Biochemist: What catches my eye on this target is a tryptophan on a strand in the middle of the binding site, with an arginine on a helix nearby. The protein is a bacterial elongation factor G-binding protein C-terminal treble-clef zinc-finger domain-containing protein, and the binder is a nanobody. Both chains are numbered sequentially from their first residue.
Target sequence: MFRIESEKELLRAFRSRDRKHVELPKGTQLPLFVRNYLSWVDPYGVRVFLVFVAPGGKQATGIAFRRDQQGDPALAPKMCDWCRTSTDAEIGLLTTDVDSKRRVGVNLCLDLRCGERLEAQADRSGRSLQDDTAQLIERMARFASEALGYAPGSDA
Starting nanobody: DVQLQESGGGSVQAGGSLTLSCTASGLNLRYAILGWYRQAPGKERELIATIGGDGDTDYKDSVQGRFIITRDNTGDNTKSTVTLQMNRLKPEDTAVYYCNTQRINHIEQTWGQGTRVTVSS

A model of the two together, with the target as the first chain:
């Protein structure tokens, strides 16, 4: 299980362009534990943060998302692109800047509580939680690599 | 919501033992990380021991070998009892002890109200 010992270590997981936006909830105590990934929403509900360790990696990778609040709720996506859940989740477009000119987005659980939903699904259906979680982390890592330029399986 | 309640604090002579208990209740505690922190007068709160859902434990060096953390969950994983057996207590162990949990895959932490431990020299 991966541990984040300091706020400095946490911020280092994020790209320098994202660090000024990273905001811990008040009263957060270190160390923080990362079993598969770590997620949270900022106090204003605008940004969603993700920290995970890519398969084979030794360091944390951080992604800072914004919730896209535009669009018609009747046209909202029904399924999370990463965990594939379509029930009891609020699904929406999370975006992040690739660079100063490009932004990318994926349709995800707006709270990134995908792990809790996979646990519930495994309890009901007998699906392998371990396998479903590994697929979730692989999709996170692939997005980070292909869209944002992080090295696959980086141990930097 | 997760609810935490500590008990077992008190006064003891140096070299003595105490057992702290924390009852955790809430949905799906199977994977939660439960831990003990302490805060001595005038000092920052510090993590001293953790136990994961799989029973994996970790200890701060200053308590390693003297303190033992254990965990017992109900069969449906909606309730957990975490125990801290504290042996060979020293005056430096005097503090308020807090039970804590961090939700798996999330930054959210929940705290108990604390239980006071006093070790007399």
């Amino acid at each position: 299980m991966f541990r984040i010992e300091s706020e400095k270590e946490l911020l280092r997981a994020f790209r320098s362009r994202d660090r000024k936006h990273v905001e811990l909830p008040k009263g957060t105590q270190l160390p923080l534990f990362v079993r598969n990934y770590l997620s949270w929403v900022d106090p204003y509900g605008v940004r969603v943060f993700l920290v995970f360790v890519a398969p084979g990696g030794k360091q944390a990778t951080g992604i800072a998302f914004r919730r896209d609040q535009q669009g018609d709720p009747a046209l909202a996506p029904k399924m999370c692109d990463w965990c594939r859940t379509s029930t009891d989740a609020e699904i929406g477009l999370l975006t992040t800047d690739v660079d100063s000119k490009r932004r990318v987005g994926v349709n995800l659980c707006l709270d990134l509580r995908c792990g809790e939903r996979l646990e519930a699904q495994a309890d009901r259906s007998g699906r392998s939680l371990q396998d479903d979680t590994a697929q979730l982390i692989e999709r996170m890592a692939r997005f980070a690599s292909e869209a944002l330029g992080y090295a696959p399986g980086s141990d930097a | 919501d997760v609810q935490l309640q500590e008990s077992g604090g008190g006064s003891v002579q140096a070299g003595g033992s105490l057992t702290l208990s924390c009852t955790a209740s809430g949905l799906n505690l199977r994977y939660a990380i439960l831990g003990w922190y302490r805060q001595a007068p005038g000092k920052e709160r510090e993590l001293i021991a953790t136990i994961g859902g799989d029973g994996d434990t970790d200890y701060k060096d200053s308590v390693q070998g003297r303190f033992i953390i254990t965990r017992d969950n109900t069969g449906d994983n909606t309730k957990s009892t975490v125990t801290l057996q504290m042996n060979r207590l020293k005056p430096e162990d005097t503090a308020v002890y807090y039970c804590n949990t961090q939700r798996i895959n999330h930054i959210e932490q929940t705290w108990g109200q604390g239980t006071r431990v006093t070790v007399s020299s």
How does the nanobody meet that tryptophan?

Structural biologist: Mostly through CDR3. The binder's Ile107 rests on the target's Trp40, Pro25 and Leu32. Beside it, the binder's His106 and Glu108 both reach the target's Arg113, while its Arg103 forms a salt bridge with the target's Glu116. CDR2 adds a salt bridge from Asp58 to the target's Arg3, and CDR1 places Tyr31 against Glu119 and Leu129. Bear in mind that the structures and the binding outcomes alike are calculated; nobody has measured them.

Biochemist: Round one combines N28F in CDR1, D56S in CDR2, and N105G and I107V in CDR3. A colleague expects poorer binding than the starting design. Is that the prediction?

Structural biologist: No, predicted binding is comparable, so the starting design stays. Asn28 gives up a hydrogen bond to the target's Glu119, and Phe28 lies against Glu116, Glu119 and Ala120 instead. Residue 56 has no steady contact either way. Gly105 loses Asn105's contacts with Asn36 and Tyr37 but keeps the backbone pairing with Ser39. Val107 still covers Trp40, probably because it is as greasy as isoleucine. Gains and losses may offset each other here.

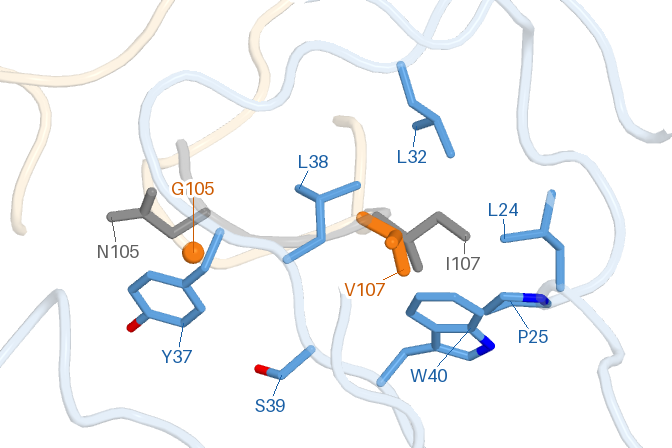
Close-up of I107V and N105G, old side chains gray, new ones orange and target residues blue, including Leu24, Tyr37, Ser39 and Trp40. Here and below, any dashes link polar atoms that lie close in one sampled model; the discussion ignores those that don't recur across predictions.

Biochemist: Next, E108Y alone, near the end of CDR3. Is predicted binding better or not?

Structural biologist: Not; it's predicted to be worse, and the mutation is dropped. Glu108 has a salt bridge with the target's Arg113. Tyr108 swaps it for contact with Pro25 and Trp40 and a hydrogen bond to the backbone of Val41. The lost charge pairing may be what costs it.

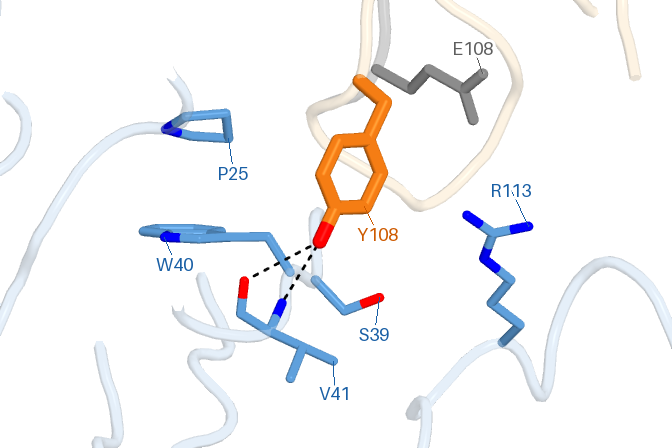
Close-up of E108Y with the target's Pro25, Trp40, Val41 and Arg113.

Biochemist: Now H106T, also alone, in the middle of CDR3. Does it favour binding or disfavour it?

Structural biologist: The model says it favours binding, so Thr106 is carried forward in the best design so far. That is surprising on contacts alone. His106 hydrogen-bonds to the target's Arg113 and lies against it, whereas Thr106 only grazes Leu38, Ser39, Arg113 and Glu116. Ile107 also loses its backbone pairing with Ser39. The listed contacts don't explain the gain.

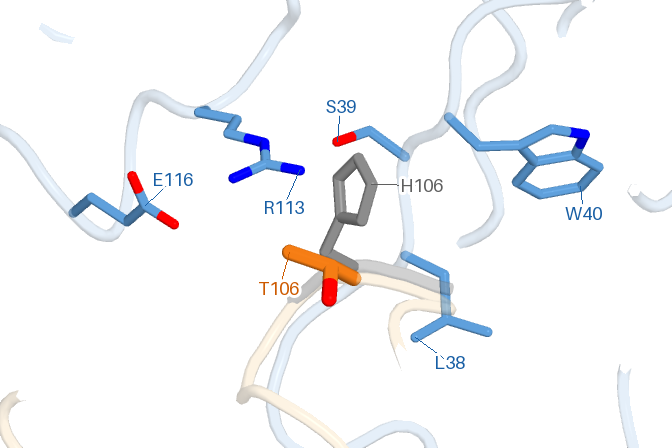
Close-up of H106T with the target's Leu38, Ser39, Arg113 and Glu116.

Biochemist: Claim: N105G, this time by itself, makes a better binder than the best design so far. Agree?

Structural biologist: Disagree; it's predicted to bind worse, so Asn105 stays. Asn105 hydrogen-bonds to the target's Asn36, touches Tyr37 and pairs with Ser39 through its backbone. Glycine keeps only the Ser39 pairing. With no side chain, it can't replace the other two contacts, which likely matters more than a new hydrogen bond from Tyr31 to Asp123.

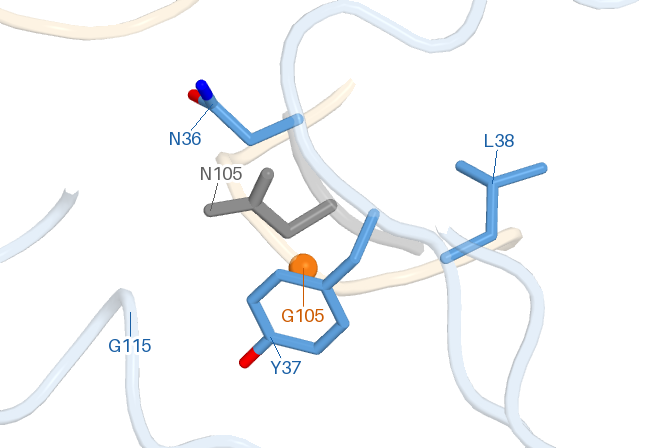
Close-up of N105G with the target's Asn36, Tyr37, Leu38 and Gly115.

Biochemist: Rate R103Y with T106N, both in CDR3: does the pair help, hurt or do nothing?

Structural biologist: It hurts, and by a large margin in the prediction; neither mutation is kept. Arg103 has a salt bridge with the target's Glu116, though it also sits near the like-charged Arg113. Tyr103 has no steady contact. Asn106 touches the target as lightly as Thr106 does. Losing the positive charge opposite Glu116 is a plausible cause, but the pair can't be separated.

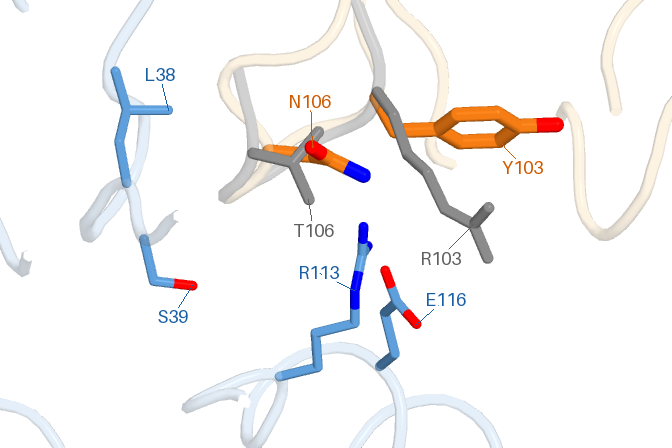
Close-up of T106N and R103Y with the target's Leu38, Ser39, Arg113 and Glu116.

Biochemist: Good or bad for predicted binding: D58E in CDR2 together with I104L, T106H and E108Y in CDR3?

Structural biologist: Bad, so all four are dropped. Glu58 keeps the salt bridge with the target's Arg3, and Leu104 stays against Arg35. His106 regains contact with Arg113 and hydrogen-bonds to Glu116. Tyr108 gives up Glu108's salt bridge with Arg113 but touches that residue, Pro25 and Trp40. The contact list looks respectable, so it doesn't tell us why the set falls short.

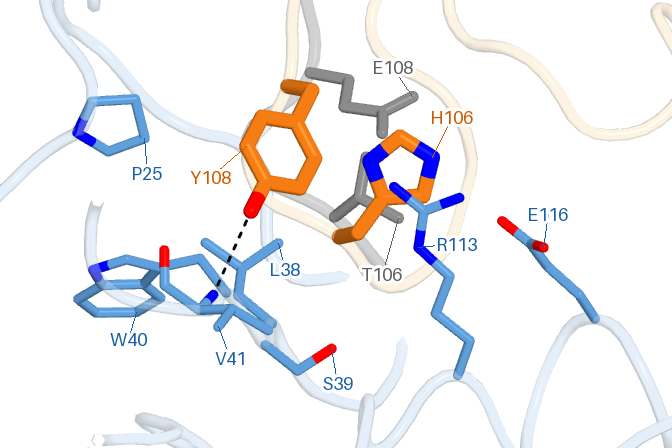
Close-up of T106H and E108Y with the target's Pro25, Trp40, Val41, Arg113 and Glu116.

Biochemist: Then R103W on its own. My colleague predicts weaker binding than the best design so far. Is that what the model shows?

Structural biologist: Yes, far weaker, so Arg103 stays. Arginine's salt bridge with the target's Glu116 disappears, and Trp103 finds no steady partner. A neutral aromatic can't replace that charge pairing, which is the likeliest reason. Here nothing else changes, so the predicted loss belongs to this position.

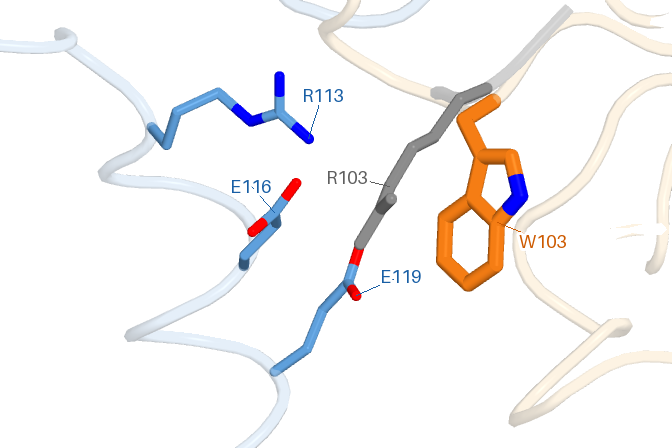
Close-up of R103W with the target's Arg113, Glu116 and Glu119.

Biochemist: Four at once: I33V in CDR1, D54S in CDR2, R103P and I107Y in CDR3. Is binding better in the prediction, or not?

Structural biologist: Not; it's far worse, and none is kept. Before the change, Ile33 touches the target's Met1 and Phe33, Asp54 has a salt bridge with Arg35, Arg103 has one with Glu116, and Ile107 covers the patch around Trp40. Afterwards the model can't place the binder reliably, so there are no new contacts to interpret. Two charged partners are removed, which may contribute.

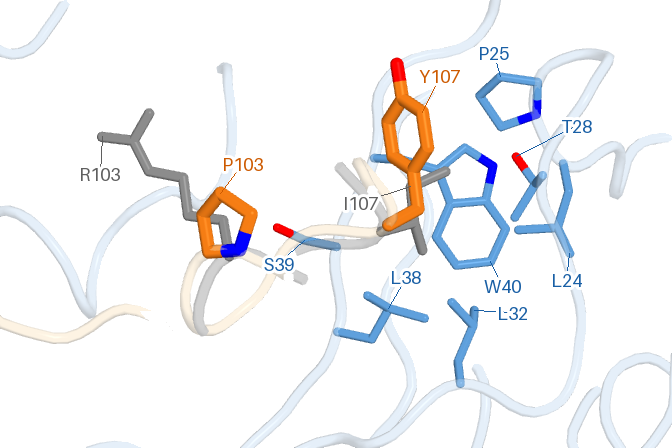
Close-up of I107Y and R103P with the target's Leu24, Pro25, Leu32 and Trp40.

Biochemist: Does Y31R in CDR1, paired with I107Y in CDR3, favour binding or disfavour it?

Structural biologist: It strongly disfavours it, according to the model, so both are rejected. Arg31 keeps Tyr31's contacts with the target's Glu119 and Leu129 and adds salt bridges with Glu119 and Asp123. Tyr107 still meets Pro25, Leu32 and Trp40 but loses Leu24 and Leu38. Tyrosine is bulkier and more polar than isoleucine, so it may suit that greasy patch less well, though the pair doesn't isolate it.

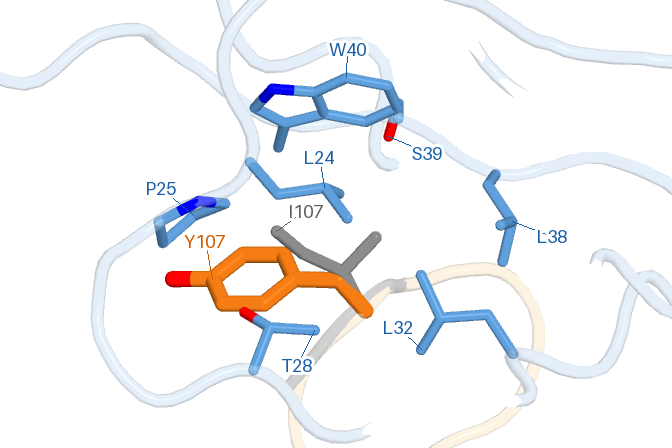
Close-up of I107Y with the target's Leu24, Pro25, Leu32, Leu38 and Trp40.

Biochemist: Claim: R103N plus T106S in CDR3 beats the best design so far. Agree or disagree?

Structural biologist: Disagree; the pair is predicted to bind worse and isn't kept. Asn103 is uncharged and has no steady contact, so the salt bridge with the target's Glu116 is gone. Ser106 only brushes Tyr37 and Leu38. Asn105 also loses its backbone pairing with Ser39. The missing charge at 103 is again a reasonable suspect.

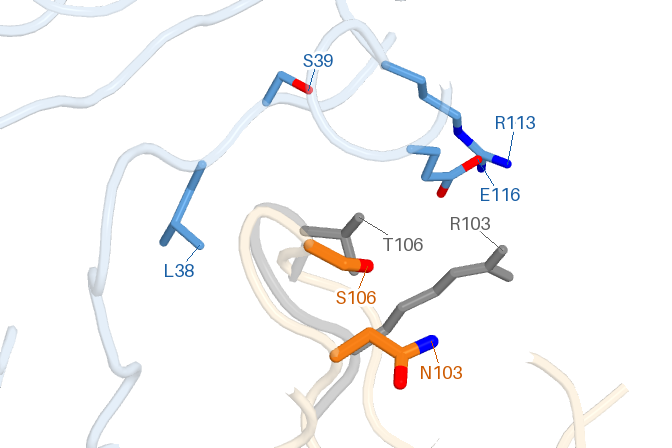
Close-up of T106S and R103N with the target's Leu38, Ser39, Arg113 and Glu116.

Biochemist: Rate this set: G52R and D58S in CDR2, R103K and I107E in CDR3. Helpful, harmful or neutral?

Structural biologist: Harmful, the model predicts, so the best design so far is unchanged. Lys103 keeps the salt bridge with the target's Glu116. Elsewhere, Arg52 touches Met1 but sits near the like-charged Arg35, and Ser58 loses the salt bridge with Arg3. Glu107 keeps Pro25 and Trp40 but loses three leucines. A charge in that greasy patch is probably unwelcome, but the blame can't be divided among the four.

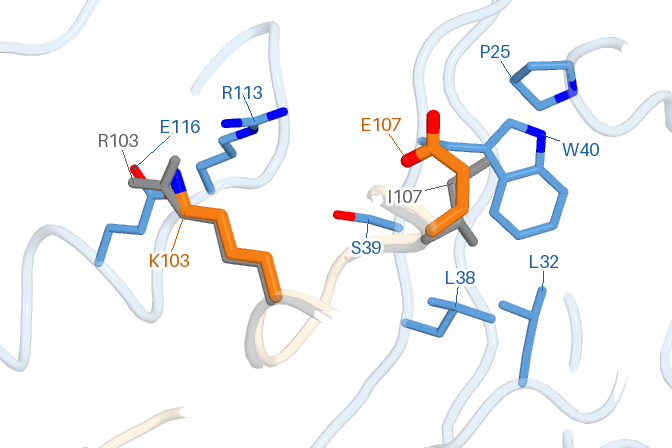
Close-up of I107E and R103K with the target's Pro25, Leu32, Trp40, Arg113 and Glu116.

Biochemist: Good or bad for predicted binding: Y31F in CDR1 with R103T, N105S and I107Y in CDR3?

Structural biologist: Bad, and severely so; all four are dropped. The starting contacts are Tyr31 with the target's Glu119 and Leu129, Arg103 with Glu116, Asn105 with Asn36, Tyr37 and Ser39, and Ile107 with the Trp40 patch. The model gives no dependable placement for the mutant, so its contacts can't be compared. Threonine's lack of charge at 103 may play a part.

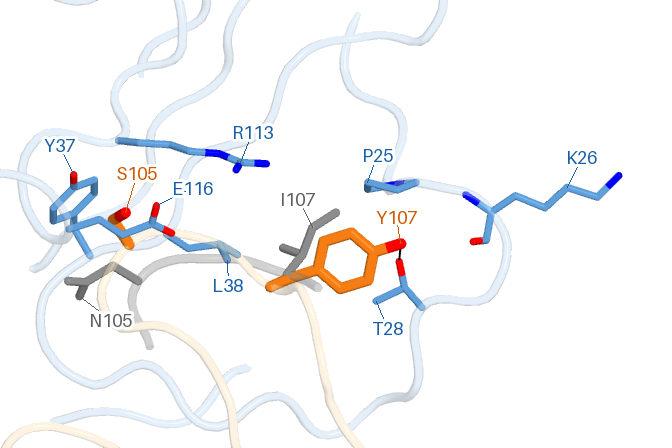
Close-up of I107Y and N105S with the target's Pro25, Tyr37, Leu38, Arg113 and Glu116.

Biochemist: E108Y alone again, now beside Thr106. Would it bind more poorly than the best design so far, as my colleague thinks?

Structural biologist: No, predicted binding is about equal, so Glu108 stays for now. Tyr108 loses the salt bridge with the target's Arg113 but rests against that residue, Pro25 and Trp40, and hydrogen-bonds to the backbone of Val41. Aromatic contact may make up for the lost charge here. Beside His106, the same mutation was predicted to be worse, so its neighbour seems to matter.

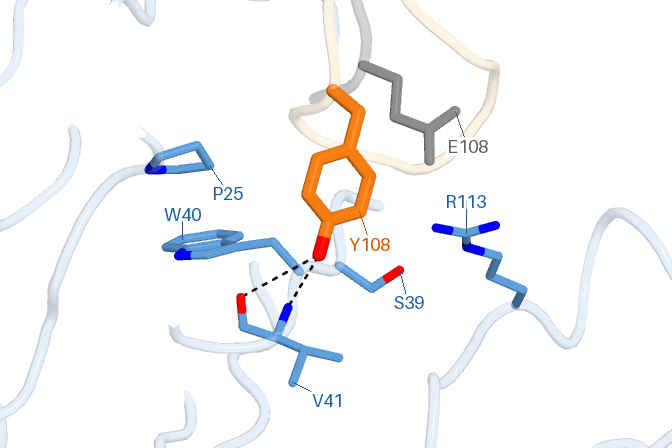
Close-up of E108Y with the target's Pro25, Trp40, Val41 and Arg113.

Biochemist: And T106L with E108R, both in CDR3: is predicted binding better or not?

Structural biologist: Not; it's far worse, and neither is kept. Leu106 lies against the target's Arg113. Arg108 replaces the salt bridge to that same arginine with a like charge, and repulsion is the simplest explanation. Arg103 gains a salt bridge with Glu119, but that doesn't rescue the pair.

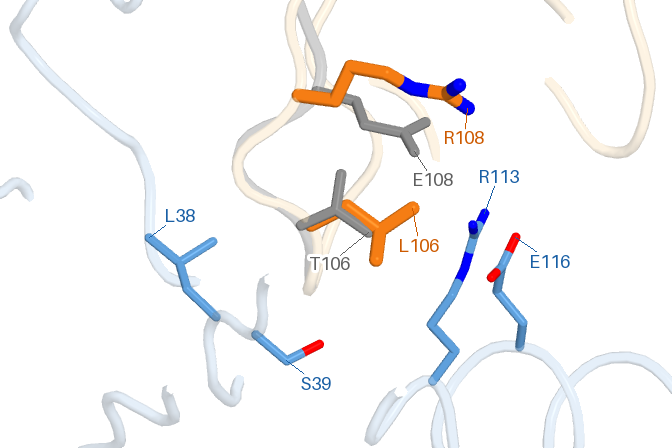
Close-up of T106L and E108R with the target's Leu38, Ser39, Arg113 and Glu116.

Biochemist: Four in CDR3: I104L, N105G, I107P and E108Y. Do they favour binding or disfavour it?

Structural biologist: They favour it, in the model's estimate, and all four are carried forward. Leu104 shifts from the target's Arg35 to Met1. Gly105 loses Asn36 and Tyr37 but keeps the backbone pairing with Ser39. Pro107 still covers Leu24, Pro25, Leu32 and Trp40, and Tyr108 adds Pro25, Trp40, Arg113 and the backbone of Val41. More nonpolar and aromatic cover around Trp40 may help, but only the set as a whole earns the credit.

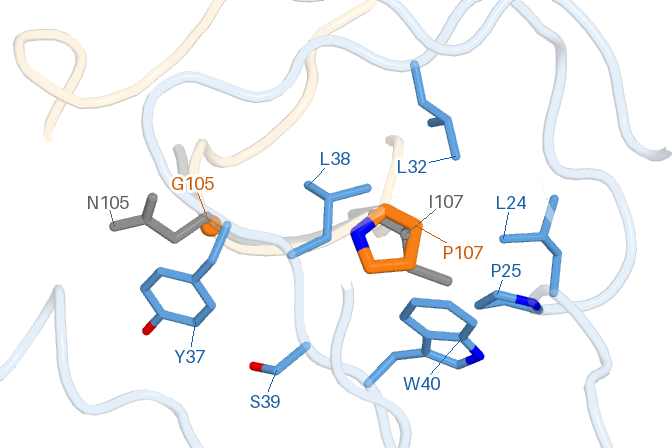
Close-up of I107P and N105G with the target's Leu24, Pro25, Tyr37, Ser39 and Trp40.

Biochemist: Claim: adding L29F in CDR1 and G52D in CDR2 improves on that design. Agree or disagree?

Structural biologist: Agree; it's predicted to bind better, and both are kept. Residue 29 has no steady contact before or after. Gly52 has none either, but Asp52 touches the target's Met1 and forms a salt bridge with Arg35, where Asp54 now forms one too. Opposite charges meeting at Arg35 are a likely reason, although the two mutations weren't separated.

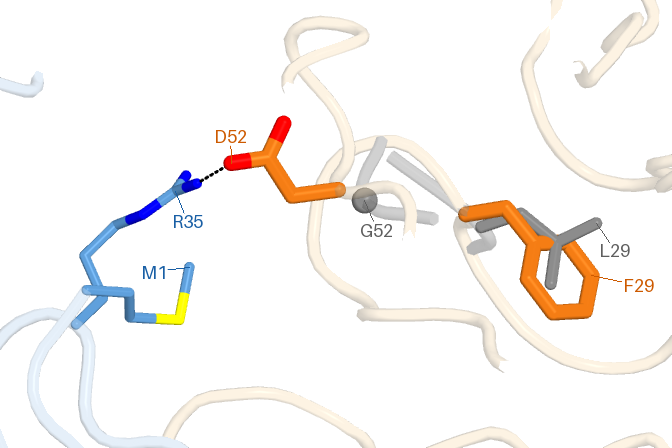
Close-up of G52D and L29F with the target's Met1 and Arg35.

Biochemist: So which design finishes on top?

Structural biologist: This last one. It carries L29F, G52D, I104L, N105G, H106T, I107P and E108Y, and its predicted binding is far better than the starting design's.
Final nanobody: DVQLQESGGGSVQAGGSLTLSCTASGLNFRYAILGWYRQAPGKERELIATIDGDGDTDYKDSVQGRFIITRDNTGDNTKSTVTLQMNRLKPEDTAVYYCNTQRLGTPYQTWGQGTRVTVSS

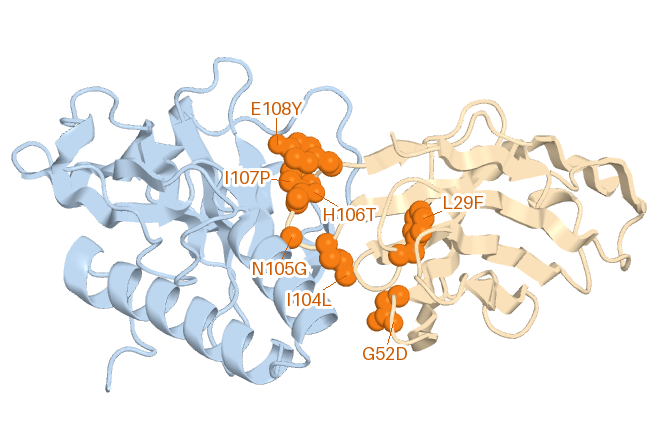
The whole final complex, target pale blue and binder pale orange, with side chains that differ from the start shown as orange spheres.

Biochemist: What, then, does this target want from a binder?

Structural biologist: The predictions favor charge pairing at the edges and compact, nonpolar cover in the middle. Keep arginine at binder position 103, facing the target's Glu116. Tryptophan there is clearly costly by itself, and every set with another uncharged residue also does worse. Lysine keeps the salt bridge, but was tried only within a losing set.

At 107, facing Trp40 and its greasy neighbours, isoleucine, valine and proline all appear in designs that hold up. Avoid tyrosine or glutamate there, with some doubt, since neither was tested alone. At 108, tyrosine works beside Thr106, and glutamate is also workable; arginine facing Arg113 looks risky. Threonine at 106 is the clearest single gain, though its contacts don't say why.

Position 105 depends on context: glycine hurts alone, yet belongs to the winning set. In CDR2, acids suit the arginines: Asp52 and Asp54 face Arg35, and Asp58 faces Arg3. Avoid a positive charge at 52. In CDR1, keep Tyr31 near Glu119, Asp123 and Leu129, since both sets that replace it fare far worse, though other mutations share the blame.